Target, a DUF3116 domain-containing protein from Listeria: MERPTEAVIYQILSRTEDANATMDHLMYERMSFPGAKSFTKNQLLFAVYWLEENEFVFRSTDGRTTRYFRTTKGNAKLAETERIHLNMTK

Starting binder, a nanobody: DVQLVESGGGLVQAGGSLRLSCAASGFTFDKGLMYWGRQAPGKGREWVSGIFLSTGVTAYASSVKGRFTISRDNAKNTLYLQMNNLKPEDTALYYCVKIKGGRGAAGIDDDDLDYWGQGTQVTVSS

The site lay along the target's strands at Val57 to Asp62 and Phe69 to Arg70, with neighboring loops and helices. Target Phe58 was initially surrounded by binder Leu33, Tyr35, Trp47, Phe52 and Ile99, while the binder's CDR2 loop also reached target Glu55, Thr71 and Thr72. Numbering is sequential along each chain, not by an antibody scheme. All structures and outcomes here were computed, not measured.

## Trial 1

With Phe52 to Tyr and Val57 to Ala in place, the binder was predicted to fall far below the starting design. Both original CDR2 residues had rested against target Glu55, with the ring also meeting Phe58 and the valine Thr71. No reliable pose emerged to explain the loss, and both swaps were dropped.

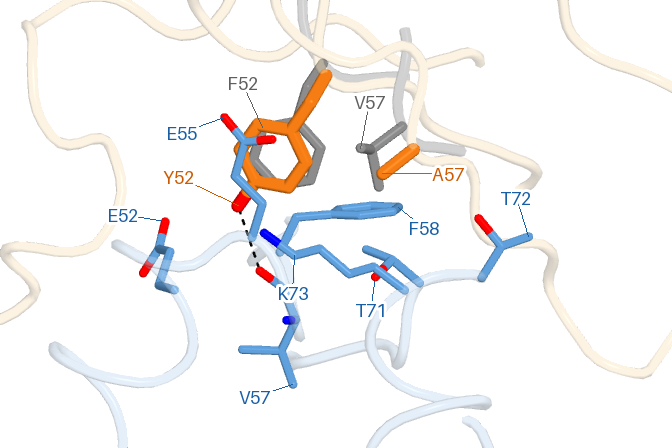
Binder Phe52 to Tyr and Val57 to Ala near target Glu55, Phe58 and Thr71, with old side chains gray, new ones orange and target residues blue. The close-ups each come from a single predicted structure, whose polar contacts are dashed; the text counts only contacts that most of the models share.

## Trial 2

Introduced together, Leu33 to Ala and Thr55 to Ser boosted predicted binding. In CDR1, alanine still touched target Phe58. In CDR2, serine kept the hydrogen bond to target Glu55 but lost threonine's packing against it. Less bulk may have eased the fit, though neither swap was isolated. Both were carried forward.

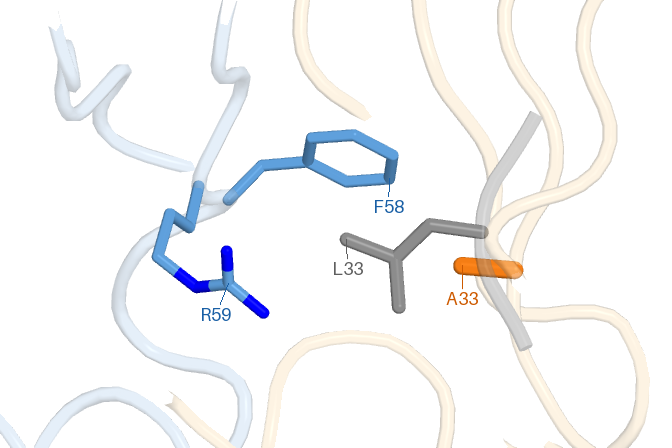
Binder Leu33 to Ala beside target Phe58 and Arg59.

## Trial 3

The variant with Phe52 to Tyr and Ala105 to Leu showed essentially unchanged predicted binding. Tyrosine preserved the ring's packing and added a hydrogen bond to the target's Val57 backbone. In CDR3, leucine reached target Tyr49, whereas alanine had grazed target Glu52 and Arg59. The added contacts brought no net gain, and neither swap was kept.

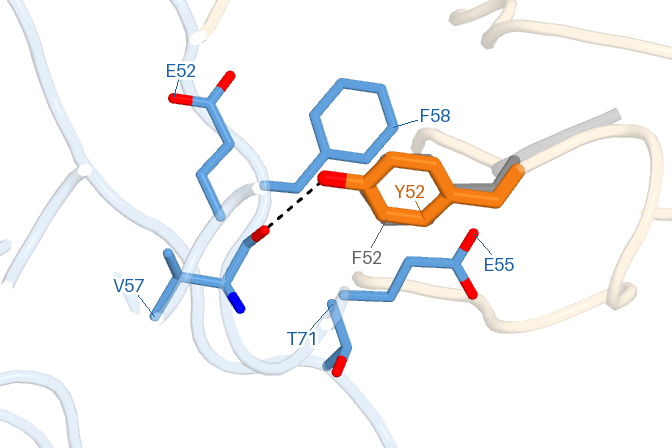
Binder Phe52 to Tyr near target Glu55, Val57 and Phe58.

## Trial 4

After Tyr35 to Ser, predicted binding stayed about level. Even the small serine met target Phe58, as binder Ala59 now did, while binder framework Arg45 lost its salt bridge to target Asp62. The ring at position 35 seemed dispensable, but tyrosine stayed.

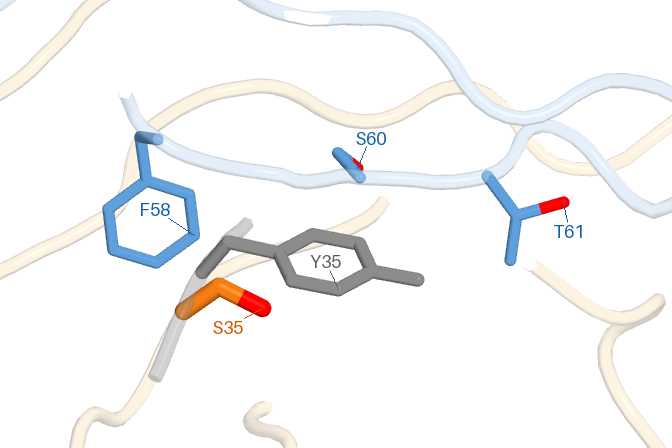
Binder Tyr35 to Ser near target Phe58, Ser60 and Thr61.

## Trial 5

Phe52 to Asn and Thr58 to Ile together lowered predicted affinity sharply, leaving no trustworthy pose. Asparagine removed the ring that had covered target Glu55 and Phe58, a plausible cost. Binder Thr58 had bonded to target Thr72 backbone to backbone, which isoleucine could in principle also do. The pair was discarded with the cause unresolved.

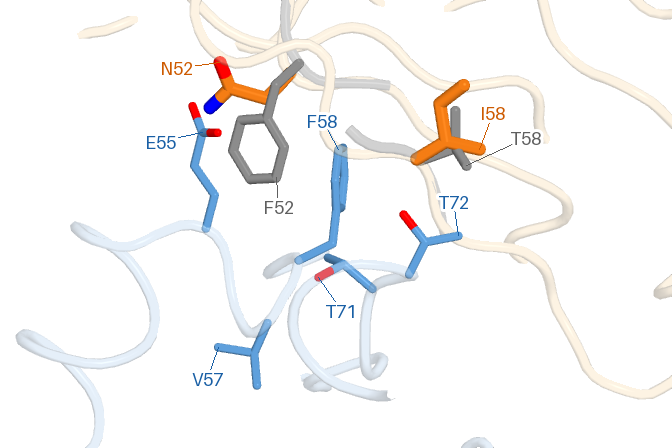
Binder Phe52 to Asn and Thr58 to Ile, laid onto the earlier pose near target Glu55, Phe58 and Thr72.

## Trial 6

With Ile99 to Leu, the modelled association seemed to hold. Both side chains packed against target Phe58 from CDR3, suggesting that this contact accepted either hydrophobic shape. Isoleucine was retained.

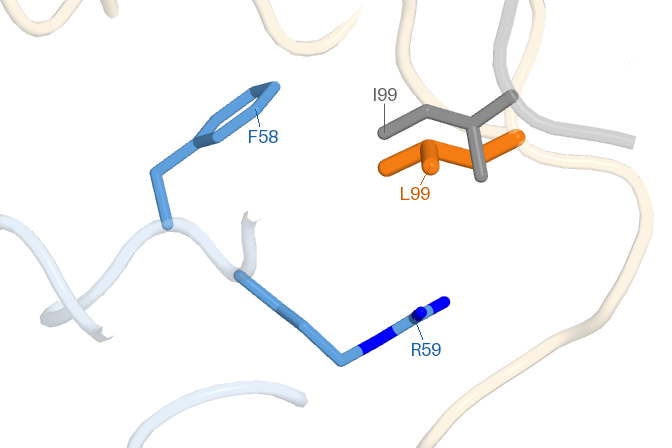
Binder Ile99 to Leu beside target Phe58 and Arg59.

## Trial 7

Carrying Phe52 to Trp and Ala59 to Leu, the binder was predicted to trail the best design so far by a wide margin. It could not be placed with confidence. Both swaps added bulk where contact already existed, position 52 against target Glu55 and Phe58 and position 59 against target Thr71. Crowding at either was possible, and neither was kept.

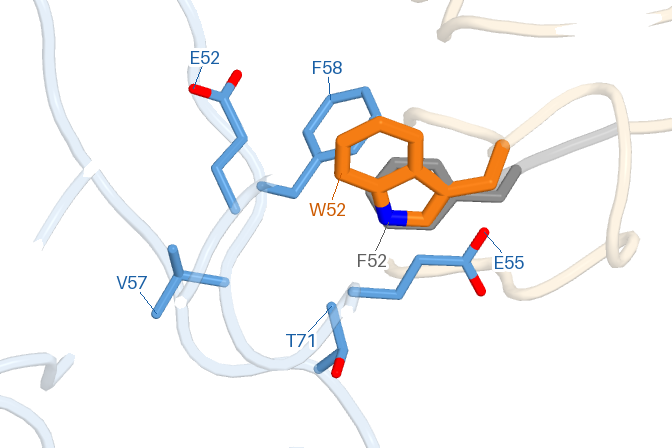
Binder Phe52 to Trp near target Glu55, Phe58 and Thr71.

## Trial 8

Swapped alone into the best design so far, Val57 to Ala strengthened predicted binding. Valine had packed on target Thr71, which alanine only brushed, and the pose shifted. Binder Phe52 gained packing on target Val57 and Thr71, and binder Ser54 gained a hydrogen bond to target Glu55. Binder Arg45 and Ser62 lost their links to target Asp62 and Asp18, respectively. The smaller side chain apparently let its CDR2 neighbors settle closer, and it was carried forward.

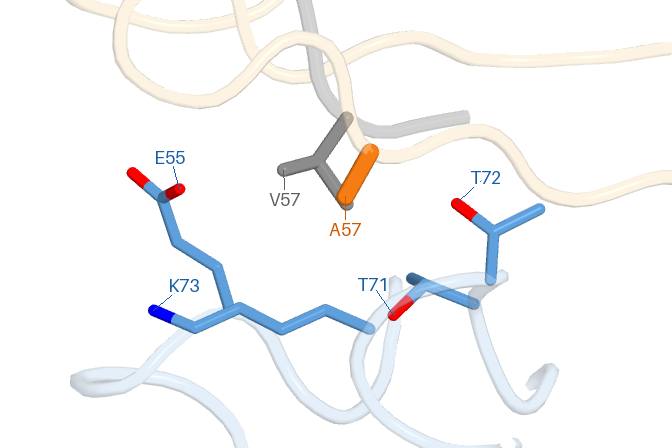
Binder Val57 to Ala near target Glu55, Thr71, Thr72 and Lys73.

## Trial 9

The Ala59 to Pro variant showed far poorer predicted binding and no dependable pose. Alanine had nestled against target Phe69 and Thr71, right beside binder Thr58 and its backbone bond to the target. Proline adds bulk, lacks an amide hydrogen and restricts the backbone, any of which might have disturbed this stretch. Alanine stayed.

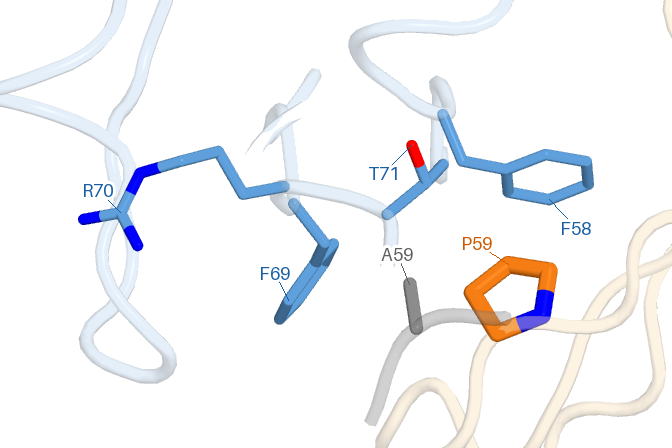
Binder Ala59 to Pro near target Phe58, Phe69 and Thr71.

## Trial 10

After Phe52 to Tyr and Gly107 to Thr, predicted binding improved. Tyrosine kept the ring's packing and again bonded to the target's Val57 backbone. Threonine merely skimmed target Thr61, as glycine had Arg59, but neighboring binder Ala106 gained backbone bonds with both and packed on target Ser60. Binder Tyr35 left target Phe58.

CDR3 thus lay along a target strand, though the credit could not be divided between the swaps. Both were carried forward. The design now included the pair from trial 1, suggesting that its effect depended on the surrounding sequence.

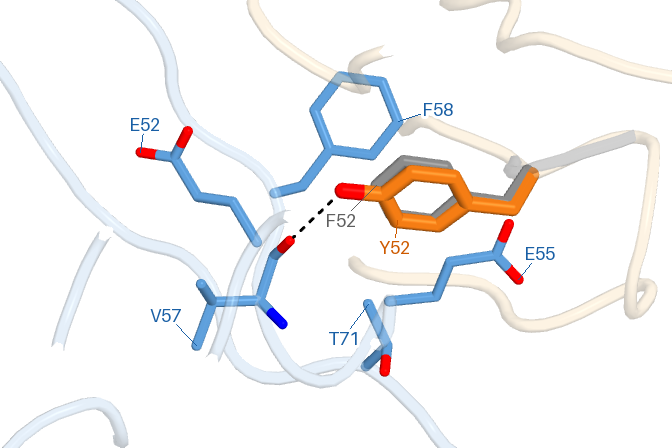
Binder Phe52 to Tyr near target Glu55, Val57, Phe58 and Thr71.

## Trial 11

Ala33 to Val with Ser55 to Ala cut predicted affinity steeply. Valine still packed on target Phe58, joined by binder Ala59, but alanine at 55 had no hydroxyl to bond with target Glu55. That loss was the visible suspect, although valine may have contributed. Both were dropped.

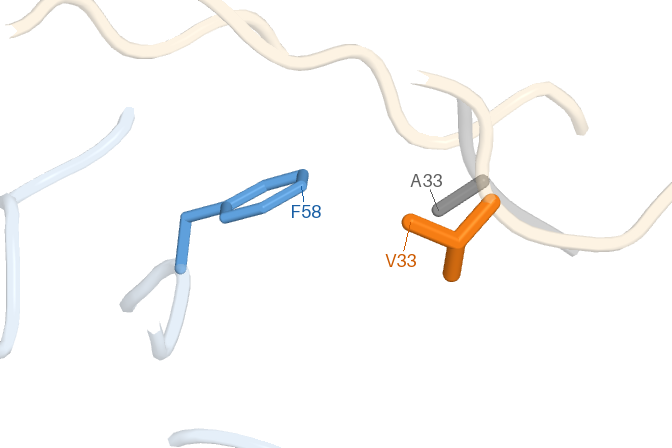
Binder Ala33 to Val beside target Phe58.

## Trial 12

With Gly50 to Arg and Ala57 to Asp, the modelled association deteriorated severely, and no credible pose remained. Both small CDR2 residues had only grazed the target. Arginine may have crowded target Phe58, or aspartate may have been repelled by target Glu55. Neither was kept.

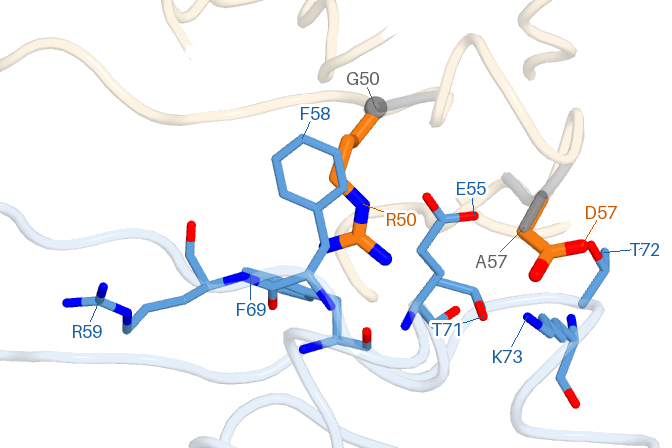
Binder Gly50 to Arg and Ala57 to Asp, laid onto the earlier pose near target Glu55, Phe58 and Thr71.

## Trial 13

With Tyr52 to Ile and Ile108 to Thr in place, the binder was predicted to perform far worse than the best design so far. Its pose was uncertain. Position 52 gave up its ring and the hydroxyl that reached target Val57. In CDR3, Ile108 had paired with the target's Thr61 backbone and packed on Asp62, so either swap could have mattered. Both were discarded.

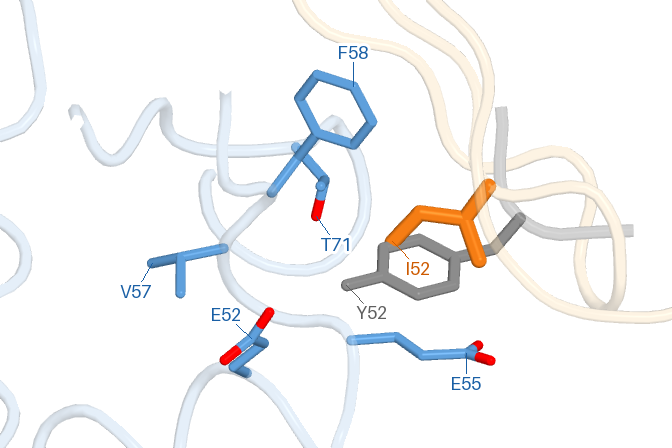
Binder Tyr52 to Ile near target Glu55, Val57, Phe58 and Thr71.

## Trial 14

Made together, Ile51 to Tyr and Thr107 to Lys did little to alter predicted binding. Before and after, binder position 51 had only glancing contact with target Phe58, and position 107 with target Thr61. Such peripheral positions probably had room for larger side chains. The best design so far stood.

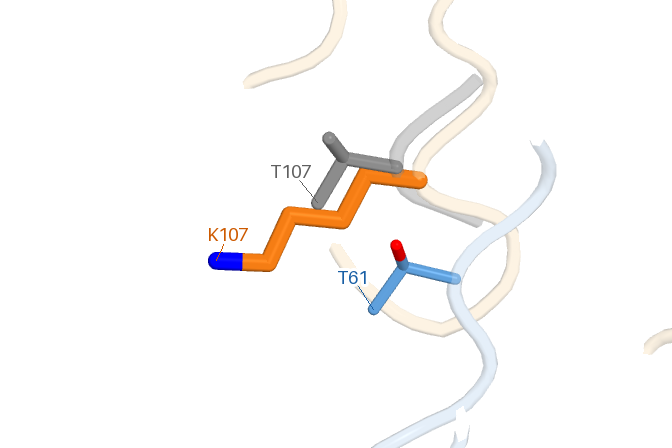
Binder Thr107 to Lys beside target Thr61.

## Trial 15

The Ser55 to Val variant showed poorer predicted binding and was dropped. Valine lost the hydrogen bond to target Glu55 and hardly touched it. Because valine resembles the original threonine in shape but lacks its hydroxyl, this single swap pointed to the value of that bond.

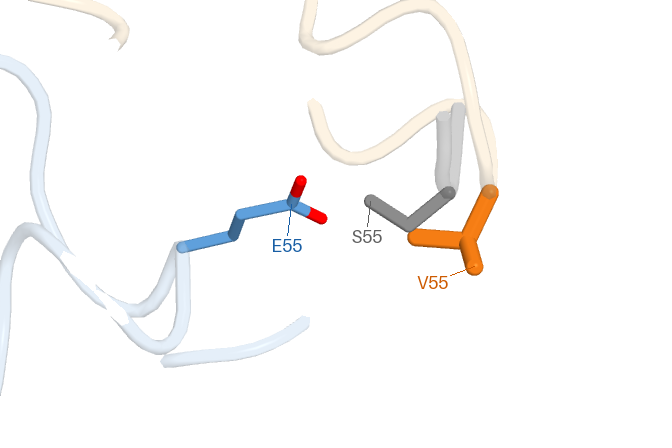
Binder Ser55 to Val beside target Glu55.

## Trial 16

After Ala33 to Gly, predicted binding fell. Without the methyl group, position 33 scarcely met target Phe58. Binder Tyr35 returned to that ring, while binder Ala106 lost its contacts with target Arg59, Ser60 and Thr61. This small anchor may have helped position CDR3, and alanine was retained.

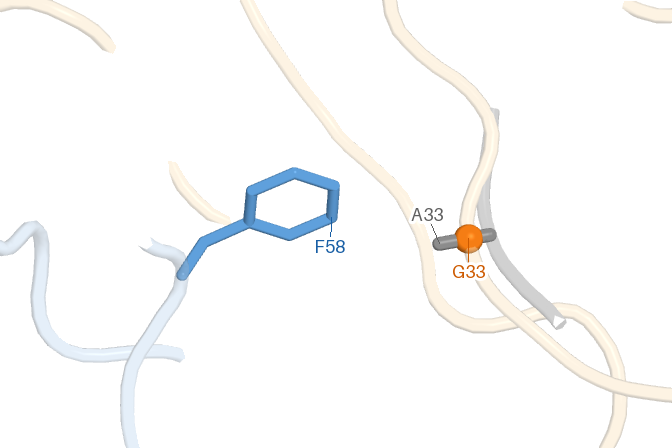
Binder Ala33 to Gly beside target Phe58.

## Trial 17

Ser55 to Tyr with Thr107 to Ser lowered predicted affinity. Tyrosine's hydroxyl, presumably held too far out, did not replace serine's bond to target Glu55. Position 107 lost steady contact, binder Ala106 again left the target strand, and binder Tyr35 returned to target Phe58. The swaps' effects could not be separated, and neither was kept.

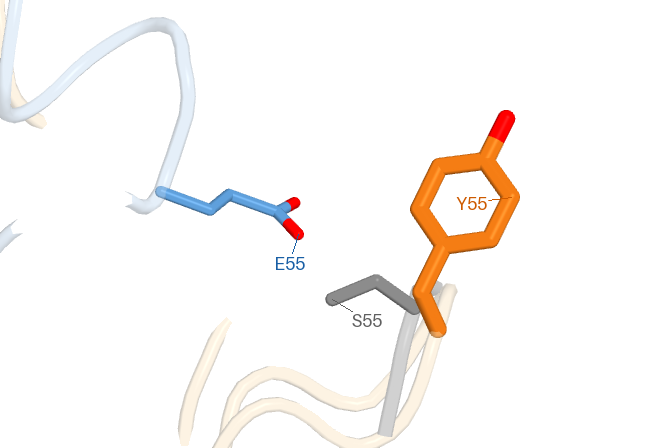
Binder Ser55 to Tyr beside target Glu55.

## What the predictions favor

The overall best design came from trial 10 and carried Leu33 to Ala, Phe52 to Tyr, Thr55 to Ser, Val57 to Ala and Gly107 to Thr. It was predicted to bind far better than the start, with moderate confidence in its interface.

Final sequence: DVQLVESGGGLVQAGGSLRLSCAASGFTFDKGAMYWGRQAPGKGREWVSGIYLSSGATAYASSVKGRFTISRDNAKNTLYLQMNNLKPEDTALYYCVKIKGGRGAATIDDDDLDYWGQGTQVTVSS

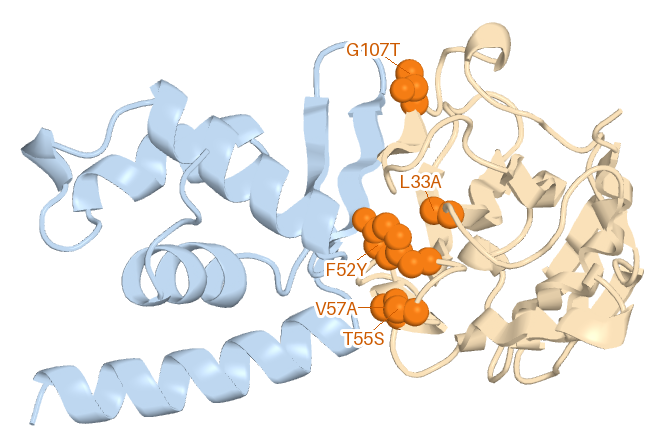
The final complex, with the target pale blue, the binder pale orange and side chains that differ from the start as orange spheres.

The predictions favored a nonpolar cradle for target Phe58, built from binder Ala33, Trp47, Tyr52 and Ile99. Position 52 suited phenylalanine or tyrosine, whose hydroxyl also reached the target backbone. Target Glu55 called for short hydroxyl side chains, supplied by binder Ser54 and Ser55, while alanines suited binder positions 57 and 59 near target Thr71.

Backbone bonds secured the flanks, joining binder Thr58 to target Thr72, and binder Gly104, Ala106 and Ile108 to the target's strand at Arg59 and Thr61. Binder Arg103 added a salt bridge to target Glu52, though it sat near the like-charged Arg59.

On the binder, the predictions argued against glycine at 33, proline at 59 and losing the short hydroxyl at 55. Less certainly, since these came only in paired swaps, they disfavored tryptophan or nonaromatic residues at 52, bulk at 50 or 59, and negative charge at 57.